The surface this binder covers is mostly helical, with leucines, isoleucines and methionines lying among polar and charged side chains and adjoining loops. It belongs to the baseplate hub distal subunit of Muldoonvirus, possibly to just one domain of that protein.

The target sequence is MNLKIILPQKKINLNQREILIPKLGLKHHVLIKEVREAHENLQILMDSICPGLNKAETEIVMLHTLEFNGRIPLTKDGLSLSDITIETKTKFEFQGRVYKFRAPTFYEKFKTHREVLETLFESVDGDPTMPDFGMMPAFVGKWAKSLQETIRLGNLVGINEIMDHYE

The starting design, a minibinder of 71 residues, is SKEERKKRIRELYEEQYKSFVKFLVALIKSPGDPEASKKLFKEYNKEFEEFEKKIEELEKEIEEEEEEEEQ

The two are predicted to dock like this:
């Protein structure tokens, strides 16, 4: 006999979006039980929860999903998941021009700072023509680092440090 | 009894749910290497199937008891 299951949800607000965090159930198991790469299964699951998230947003939603599903507490040792901040920077100013990028996804991997800049580049003052980052000063490597920063909670940086603290 | 078997089924579903959430944590922490991913999937799938088998056996026992009560 098939039972109709209505899973409870938790609302969170993230970058002016209301995201519904589910209780994980049979439908989510079916999505990720297939033999795939770990990141493919995560992407399928996360898209079923909320499509279109960048890397930092994905990390926040993953943590709240683990919390709502009883794996980690909301607060431990005075640190609450509600206090996580996004550290990703996507706009940079150089010589009076504004360089704009998109944030990476959780599933993108990069080998070099130049690859980060070229892949994520959107515009310079609204012009989509990509500059030659190899001709720019070395400090643009700091832009690549800032683009790959995700979340912070107190002194904890990134989902793995936060998860390890929460156990 | 039928009530004890129903209680055990609920406990098995809770254990299966915890197994799934543990698998999700492992996927998040995974280095992305194909061998590690394959091992994680195999371990999870085996555990899931074991829970399903136990639940199915208990459900079958409950069904048989109900049929006997109708006679």

The binder meets this surface with two helices. Its first carries positions 17 to 29, and its second presents Phe41, Tyr44 and Phe48. All structures and effects described here are computed, with outcomes judged from interface scores rather than by experiment.

What does K22N do on the first helix? The variant ranks better and becomes the working design. Lys22 has no steady partner, whereas Asn22 hydrogen-bonds to the target's Arg71, and the binder's Ser37 now meets target Glu37. A neutral amide that accepts a hydrogen bond probably suits an arginine better than another positive charge does.

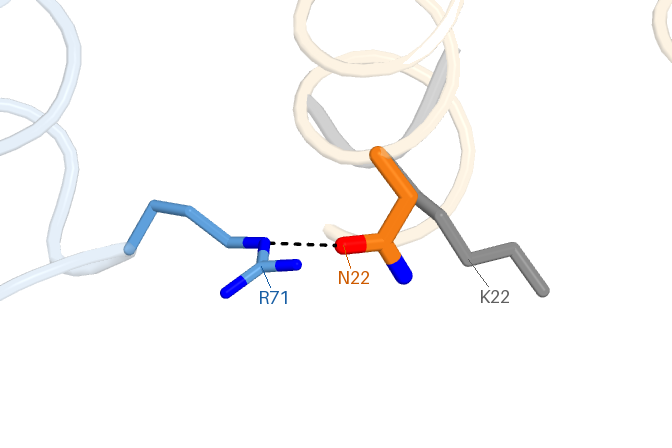
K22N beside target Arg71, with the old side chain gray, the new one orange and the target's residues blue. Here and below, any dashes link polar atoms that lie close in one sampled model; the discussion ignores those that don't recur across predictions.

How does S30V fare in the loop between the binder's helices? The ranking is essentially unchanged, so Ser30 stays. Serine and valine both just graze the target's Ala38, leaving little for a more hydrophobic side chain to bury. Contact with target Glu37 merely passes from the binder's Ser37 to its Pro34.

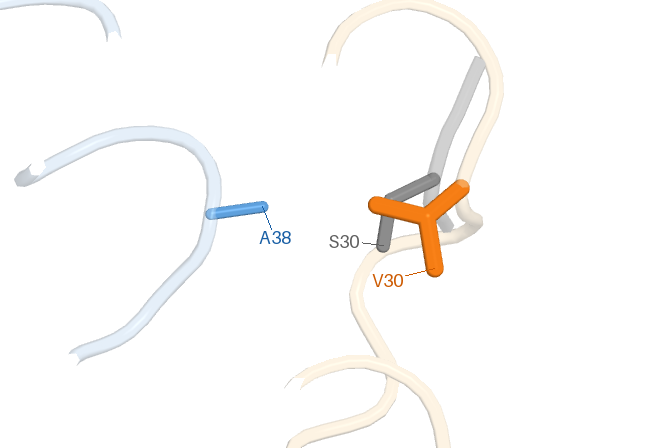
S30V with target Ala38.

What happens with N22Q+K29N? This variant is far inferior by the score, and its placement on the target cannot be predicted reliably. In the working design, Asn22 bonds to target Arg71, while Lys29 lies against target Met163 and forms salt bridges with Asp164 and Glu167. Lengthening the amide and removing the charge could each disturb these interactions, but their effects cannot be separated.

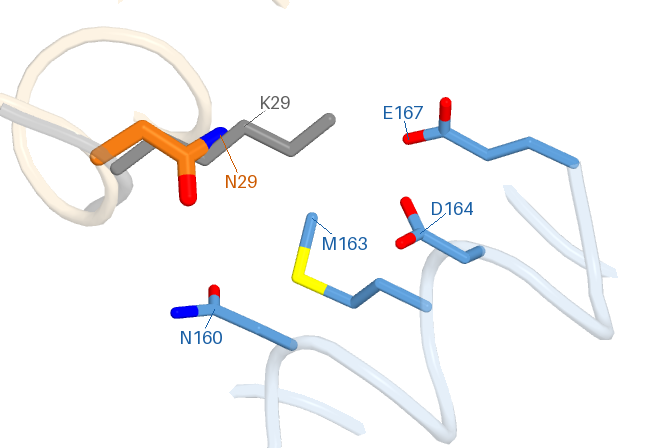
K29N with target Asn160, Met163, Asp164 and Glu167.

The binder's Ile28 sits among the target's Leu42, Met62, Ile159 and Met163, so what comes of I28M? It ranks worse. Methionine reaches Leu66 but gives up Met163, and the neighboring Lys29 loses both Met163 and its salt bridge to Asp164. The replacement is still hydrophobic, which suggests that shape matters in this pocket too.

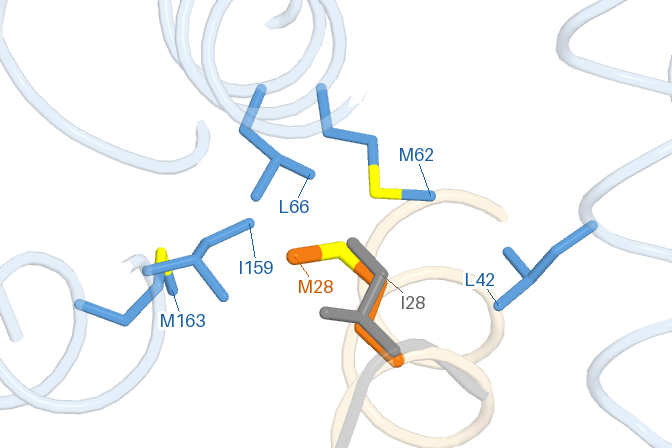
I28M among target Leu42, Met62, Leu66, Ile159 and Met163.

On the second helix, what is the effect of F41R? The variant ranks far worse, with no trustworthy model of the complex. Phe41 rests against the target's Lys33, Glu34, Val35 and Asn41. Although acidic residues are nearby, a flexible, charged arginine is probably a poor substitute for a flat nonpolar ring along this loop.

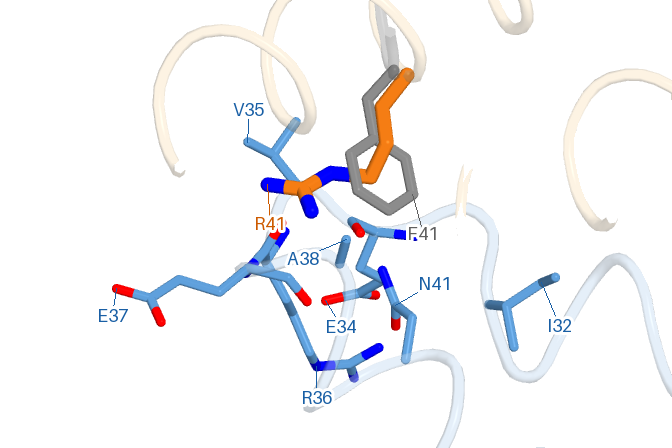
F41R laid onto the earlier design's pose, with target Ile32, Glu34, Val35, Arg36 and Asn41.

How does V25A+I28W compare? By the score it is inferior. Ala25 keeps the target's Leu66 but no longer reaches Arg71, and Trp28 trades target Leu42 and Met163 for Leu66 and Phe106. The binder's Leu24 and Ser37 also lose contacts. Either the smaller side chain or the larger one could be responsible.

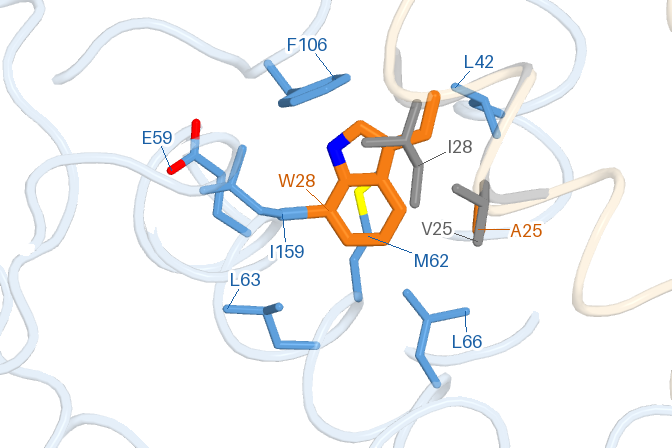
V25A+I28W with target Leu42, Met62, Leu66, Phe106 and Ile159.

What follows from Y17F+F23T? The pair ranks worse. Phe17 still touches the target's Leu24 and Asn69, but without a hydroxyl it loses the hydrogen bonds to Asn69's side chain and backbone. Thr23 gives up the contact Phe23 makes with target Ile32, and the binder's Leu27 and Ile28 leave target Leu42. Both polar and nonpolar losses may contribute.

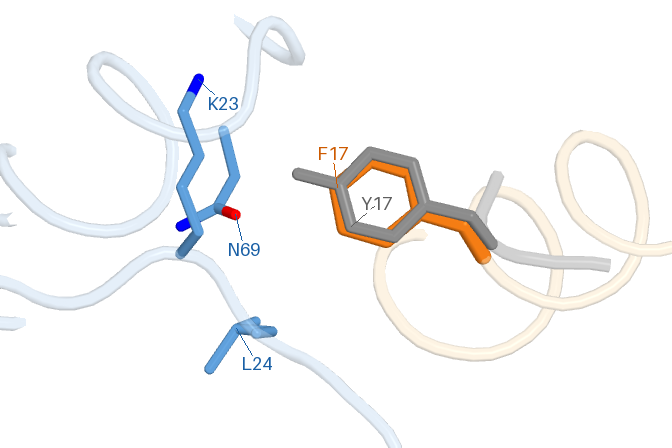
Y17F with target Lys23, Leu24 and Asn69.

Where does I28T leave the design? It is far inferior by the score, and the binder's position becomes uncertain. Threonine branches as isoleucine does, but it is shorter and carries a hydroxyl. It plausibly underfills the space among the target's Leu42, Met62, Ile159 and Met163 while putting a polar group in greasy surroundings.

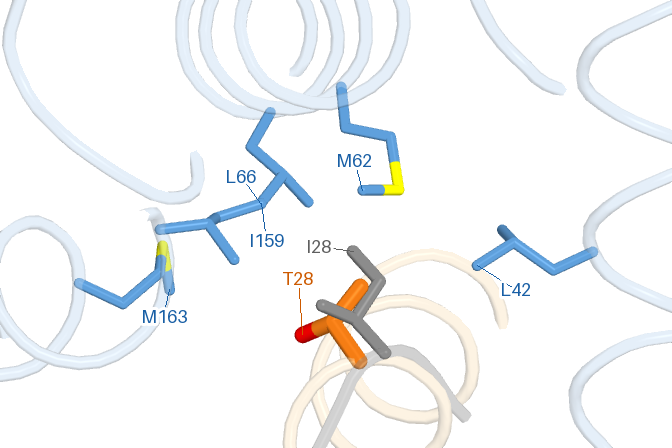
I28T among target Leu42, Met62, Leu66, Ile159 and Met163.

What about F20M+V25W? This variant is superior by the score, and both replacements join Asn22 in the working design. Met20 keeps the target's Leu24 and His29, exchanging His28 and Ile32 for Gly25. Trp25 retains valine's partners, Leu66 and Arg71, and extends to Met163 and Glu167. The binder's Ile28 also gains Leu66, while its Ser37 and Phe41 gain Ala38. Tryptophan's reach is an attractive explanation, though this comparison does not isolate it.

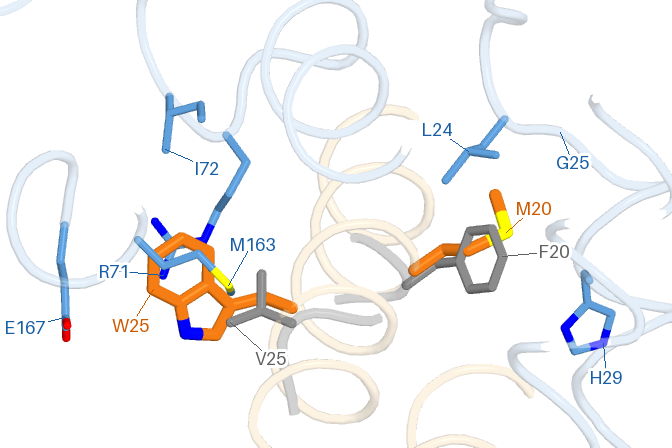
F20M+V25W with target Leu24, Gly25, His29, Arg71, Met163 and Glu167.

What does Y44L bring to the second helix? It ranks far worse. Tyr44 hydrogen-bonds to the target's His29 and lies against both His29 and Ile32, whereas leucine keeps only the nonbonded contact with His29. On the other helix, the binder's Tyr17 loses target Leu24 and Asn69 and moves toward Leu7 and Lys23. The tyrosine may therefore help seat this whole end of the interface.

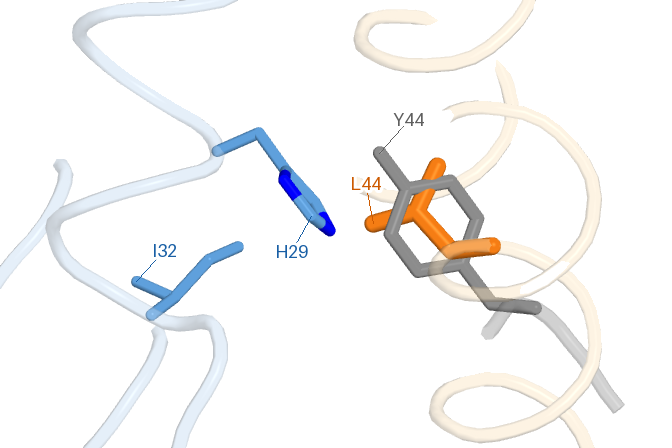
Y44L with target His29 and Ile32.

And how does W25I perform? The variant is far inferior by the score. Isoleucine touches the target's Leu66 and Arg71, as valine did, but falls short of Met163 and Glu167, and the binder's Ile28 loses Leu66. Lys29 gains a salt bridge to target Glu167, evidently without making up the difference. Reach across this patch seems to matter.

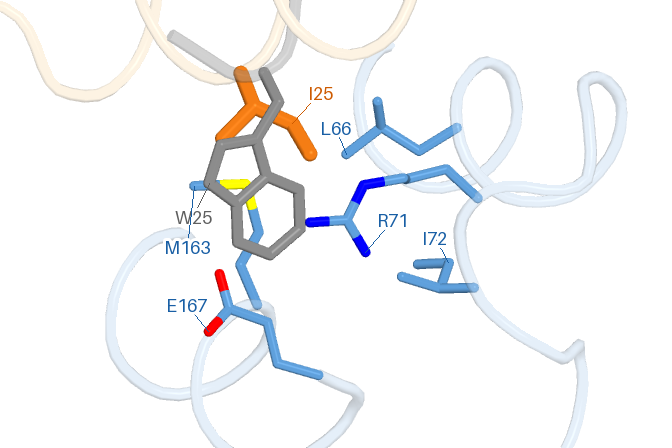
W25I with target Leu66, Arg71, Ile72, Met163 and Glu167.

What is the result of I28Y? The ranking hardly moves, and Ile28 is kept. Tyrosine holds on to the target's Leu42 and Ile159 and adds Phe106, but leaves Met62, Leu66 and Met163. The binder shifts: its Tyr17 loses a hydrogen bond to target Asn69, while its Lys18 gains a backbone-to-backbone bond with that residue. The new seating may offset the losses.

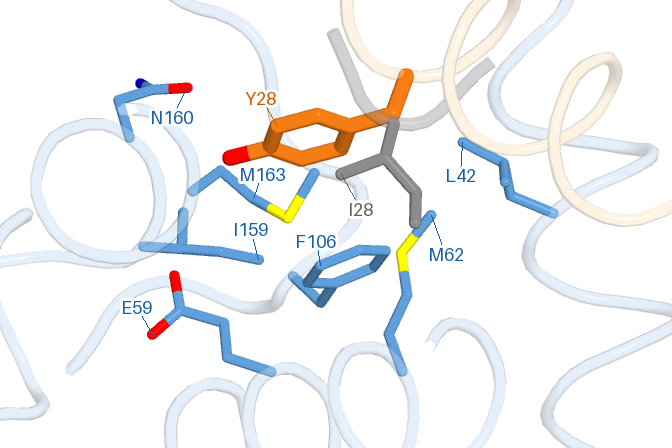
I28Y with target Leu42, Met62, Phe106, Ile159 and Met163.

How does M20F+V21I turn out? It is about level by the score and is not carried forward. Phe20 recovers the target's His28 and Ile32 in place of Gly25. Ile21 adds target Leu24 to valine's contacts with Asn69 and Arg71, while the binder's Tyr17 loses that leucine. Unless the two replacements cancel, methionine is not essential at position 20.

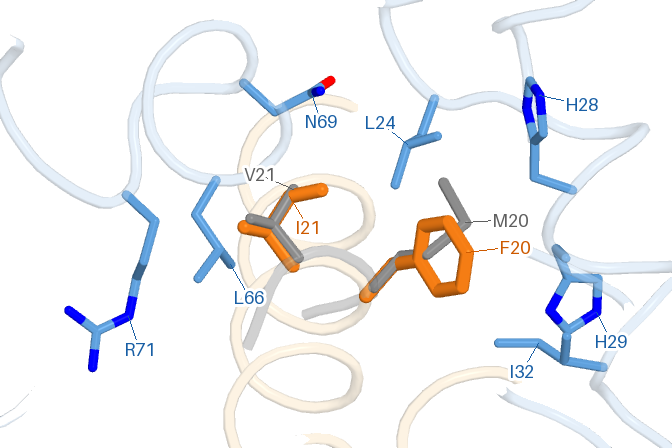
M20F+V21I with target Leu24, His28, His29, Ile32, Asn69 and Arg71.

What does W25M change? The variant ranks about equally, and Trp25 remains. Methionine reaches the same target residues, Leu66, Arg71, Met163 and Glu167, and the binder's Lys29 adds a salt bridge to Glu167. Set beside isoleucine, this suggests that position 25 needs length more than it needs an aromatic ring.

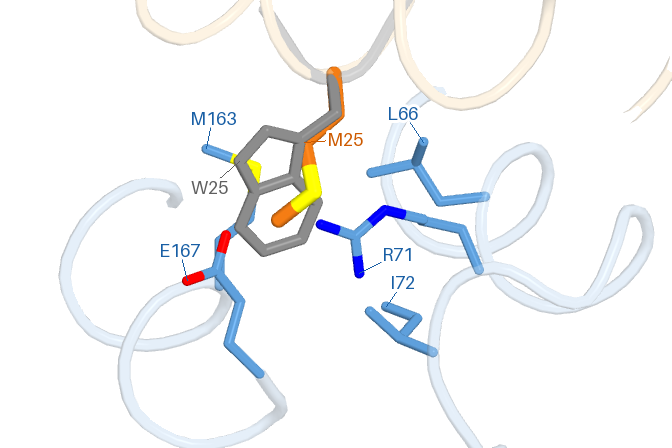
W25M with target Leu66, Arg71, Ile72, Met163 and Glu167.

How does the design respond to I28F? It ranks worse. Phenylalanine gains the target's Glu59 and Phe106 but loses Leu66, as does the binder's Leu24. The binder's Ser37 also loses target Glu37 and its hydrogen bond to the backbone of Ala38. The ring may unsettle neighboring contacts, but the contacts do not clearly explain why tyrosine is tolerated and phenylalanine is not.

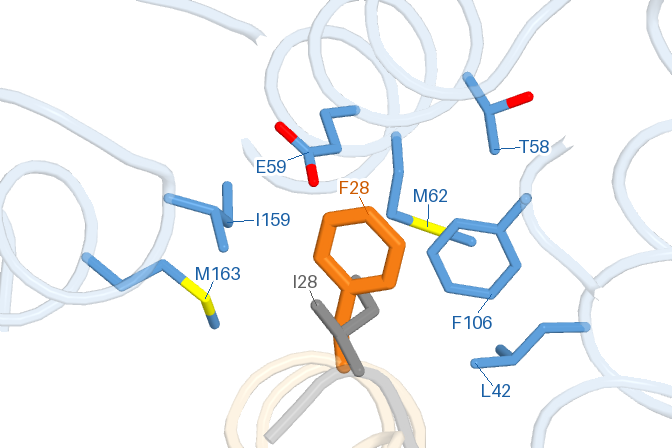
I28F with target Leu42, Glu59, Met62, Phe106, Ile159 and Met163.

In the binder's connecting loop, what does P31Q do? It makes no appreciable difference to the ranking, so Pro31 stays. Proline only brushes the target's Lys109, while glutamine rests against Phe106. Meanwhile the binder's Met20 gains target Ile32, its Ile28 loses Leu66, and its Ser37 loses contacts with Glu37 and Ala38. These gains and losses appear to balance.

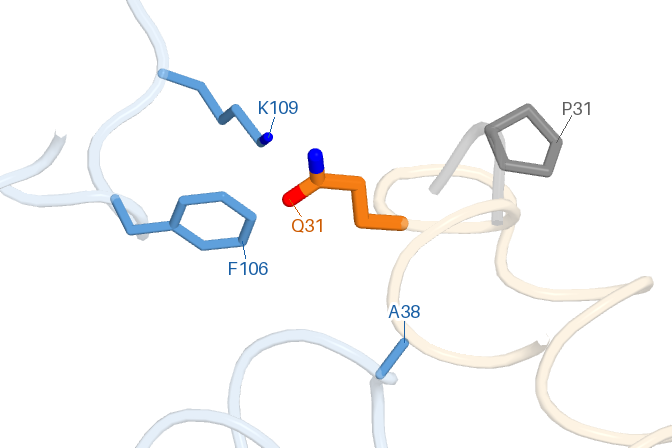
P31Q, with the old binder laid onto the new pose, near target Ala38, Phe106 and Lys109.

The best design overall carries F20M+K22N+V25W. It ranks far better than the start, and its interface is predicted with confidence.

Its sequence is SKEERKKRIRELYEEQYKSMVNFLWALIKSPGDPEASKKLFKEYNKEFEEFEKKIEELEKEIEEEEEEEEQ

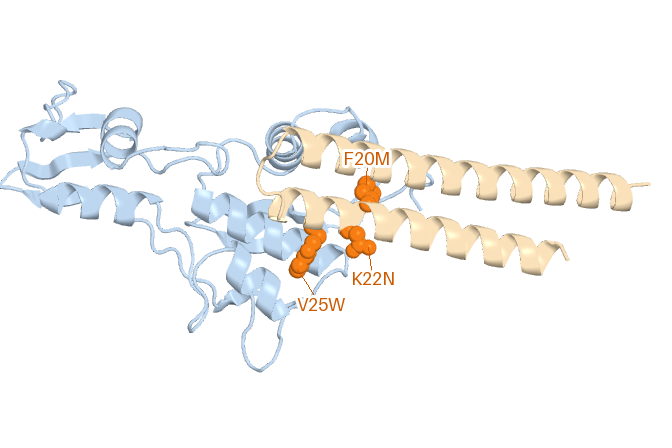
The whole final complex, with the target pale blue, the binder pale orange and the side chains that differ from the start as orange spheres.

What, then, does this target want from a binder? On the first helix, the predictions favor isoleucine at position 28, nestled among the target's Leu42, Met62, Leu66, Ile159 and Met163; of the alternatives tried, only tyrosine keeps pace, in a shifted pose. They favor a long hydrophobic side chain at 25, tryptophan or methionine, spanning from target Leu66 and Arg71 to Met163 and Glu167, and asparagine at 22 to bond with Arg71. On the second helix they favor Phe41 against the loop around target Val35, and Tyr44 with its hydrogen bond to target His29.

The binder's Tyr17, Phe23 and Lys29 also look worth keeping, though each is changed only as part of a pair. Positions 20 and 21 appear more forgiving, and the loop replacements at 30 and 31 offer no gain. The predictions argue most strongly against a small polar residue at 28, a short branched one at 25, arginine at 41 and leucine at 44, and against changing Asn22 and Lys29 together to glutamine and asparagine.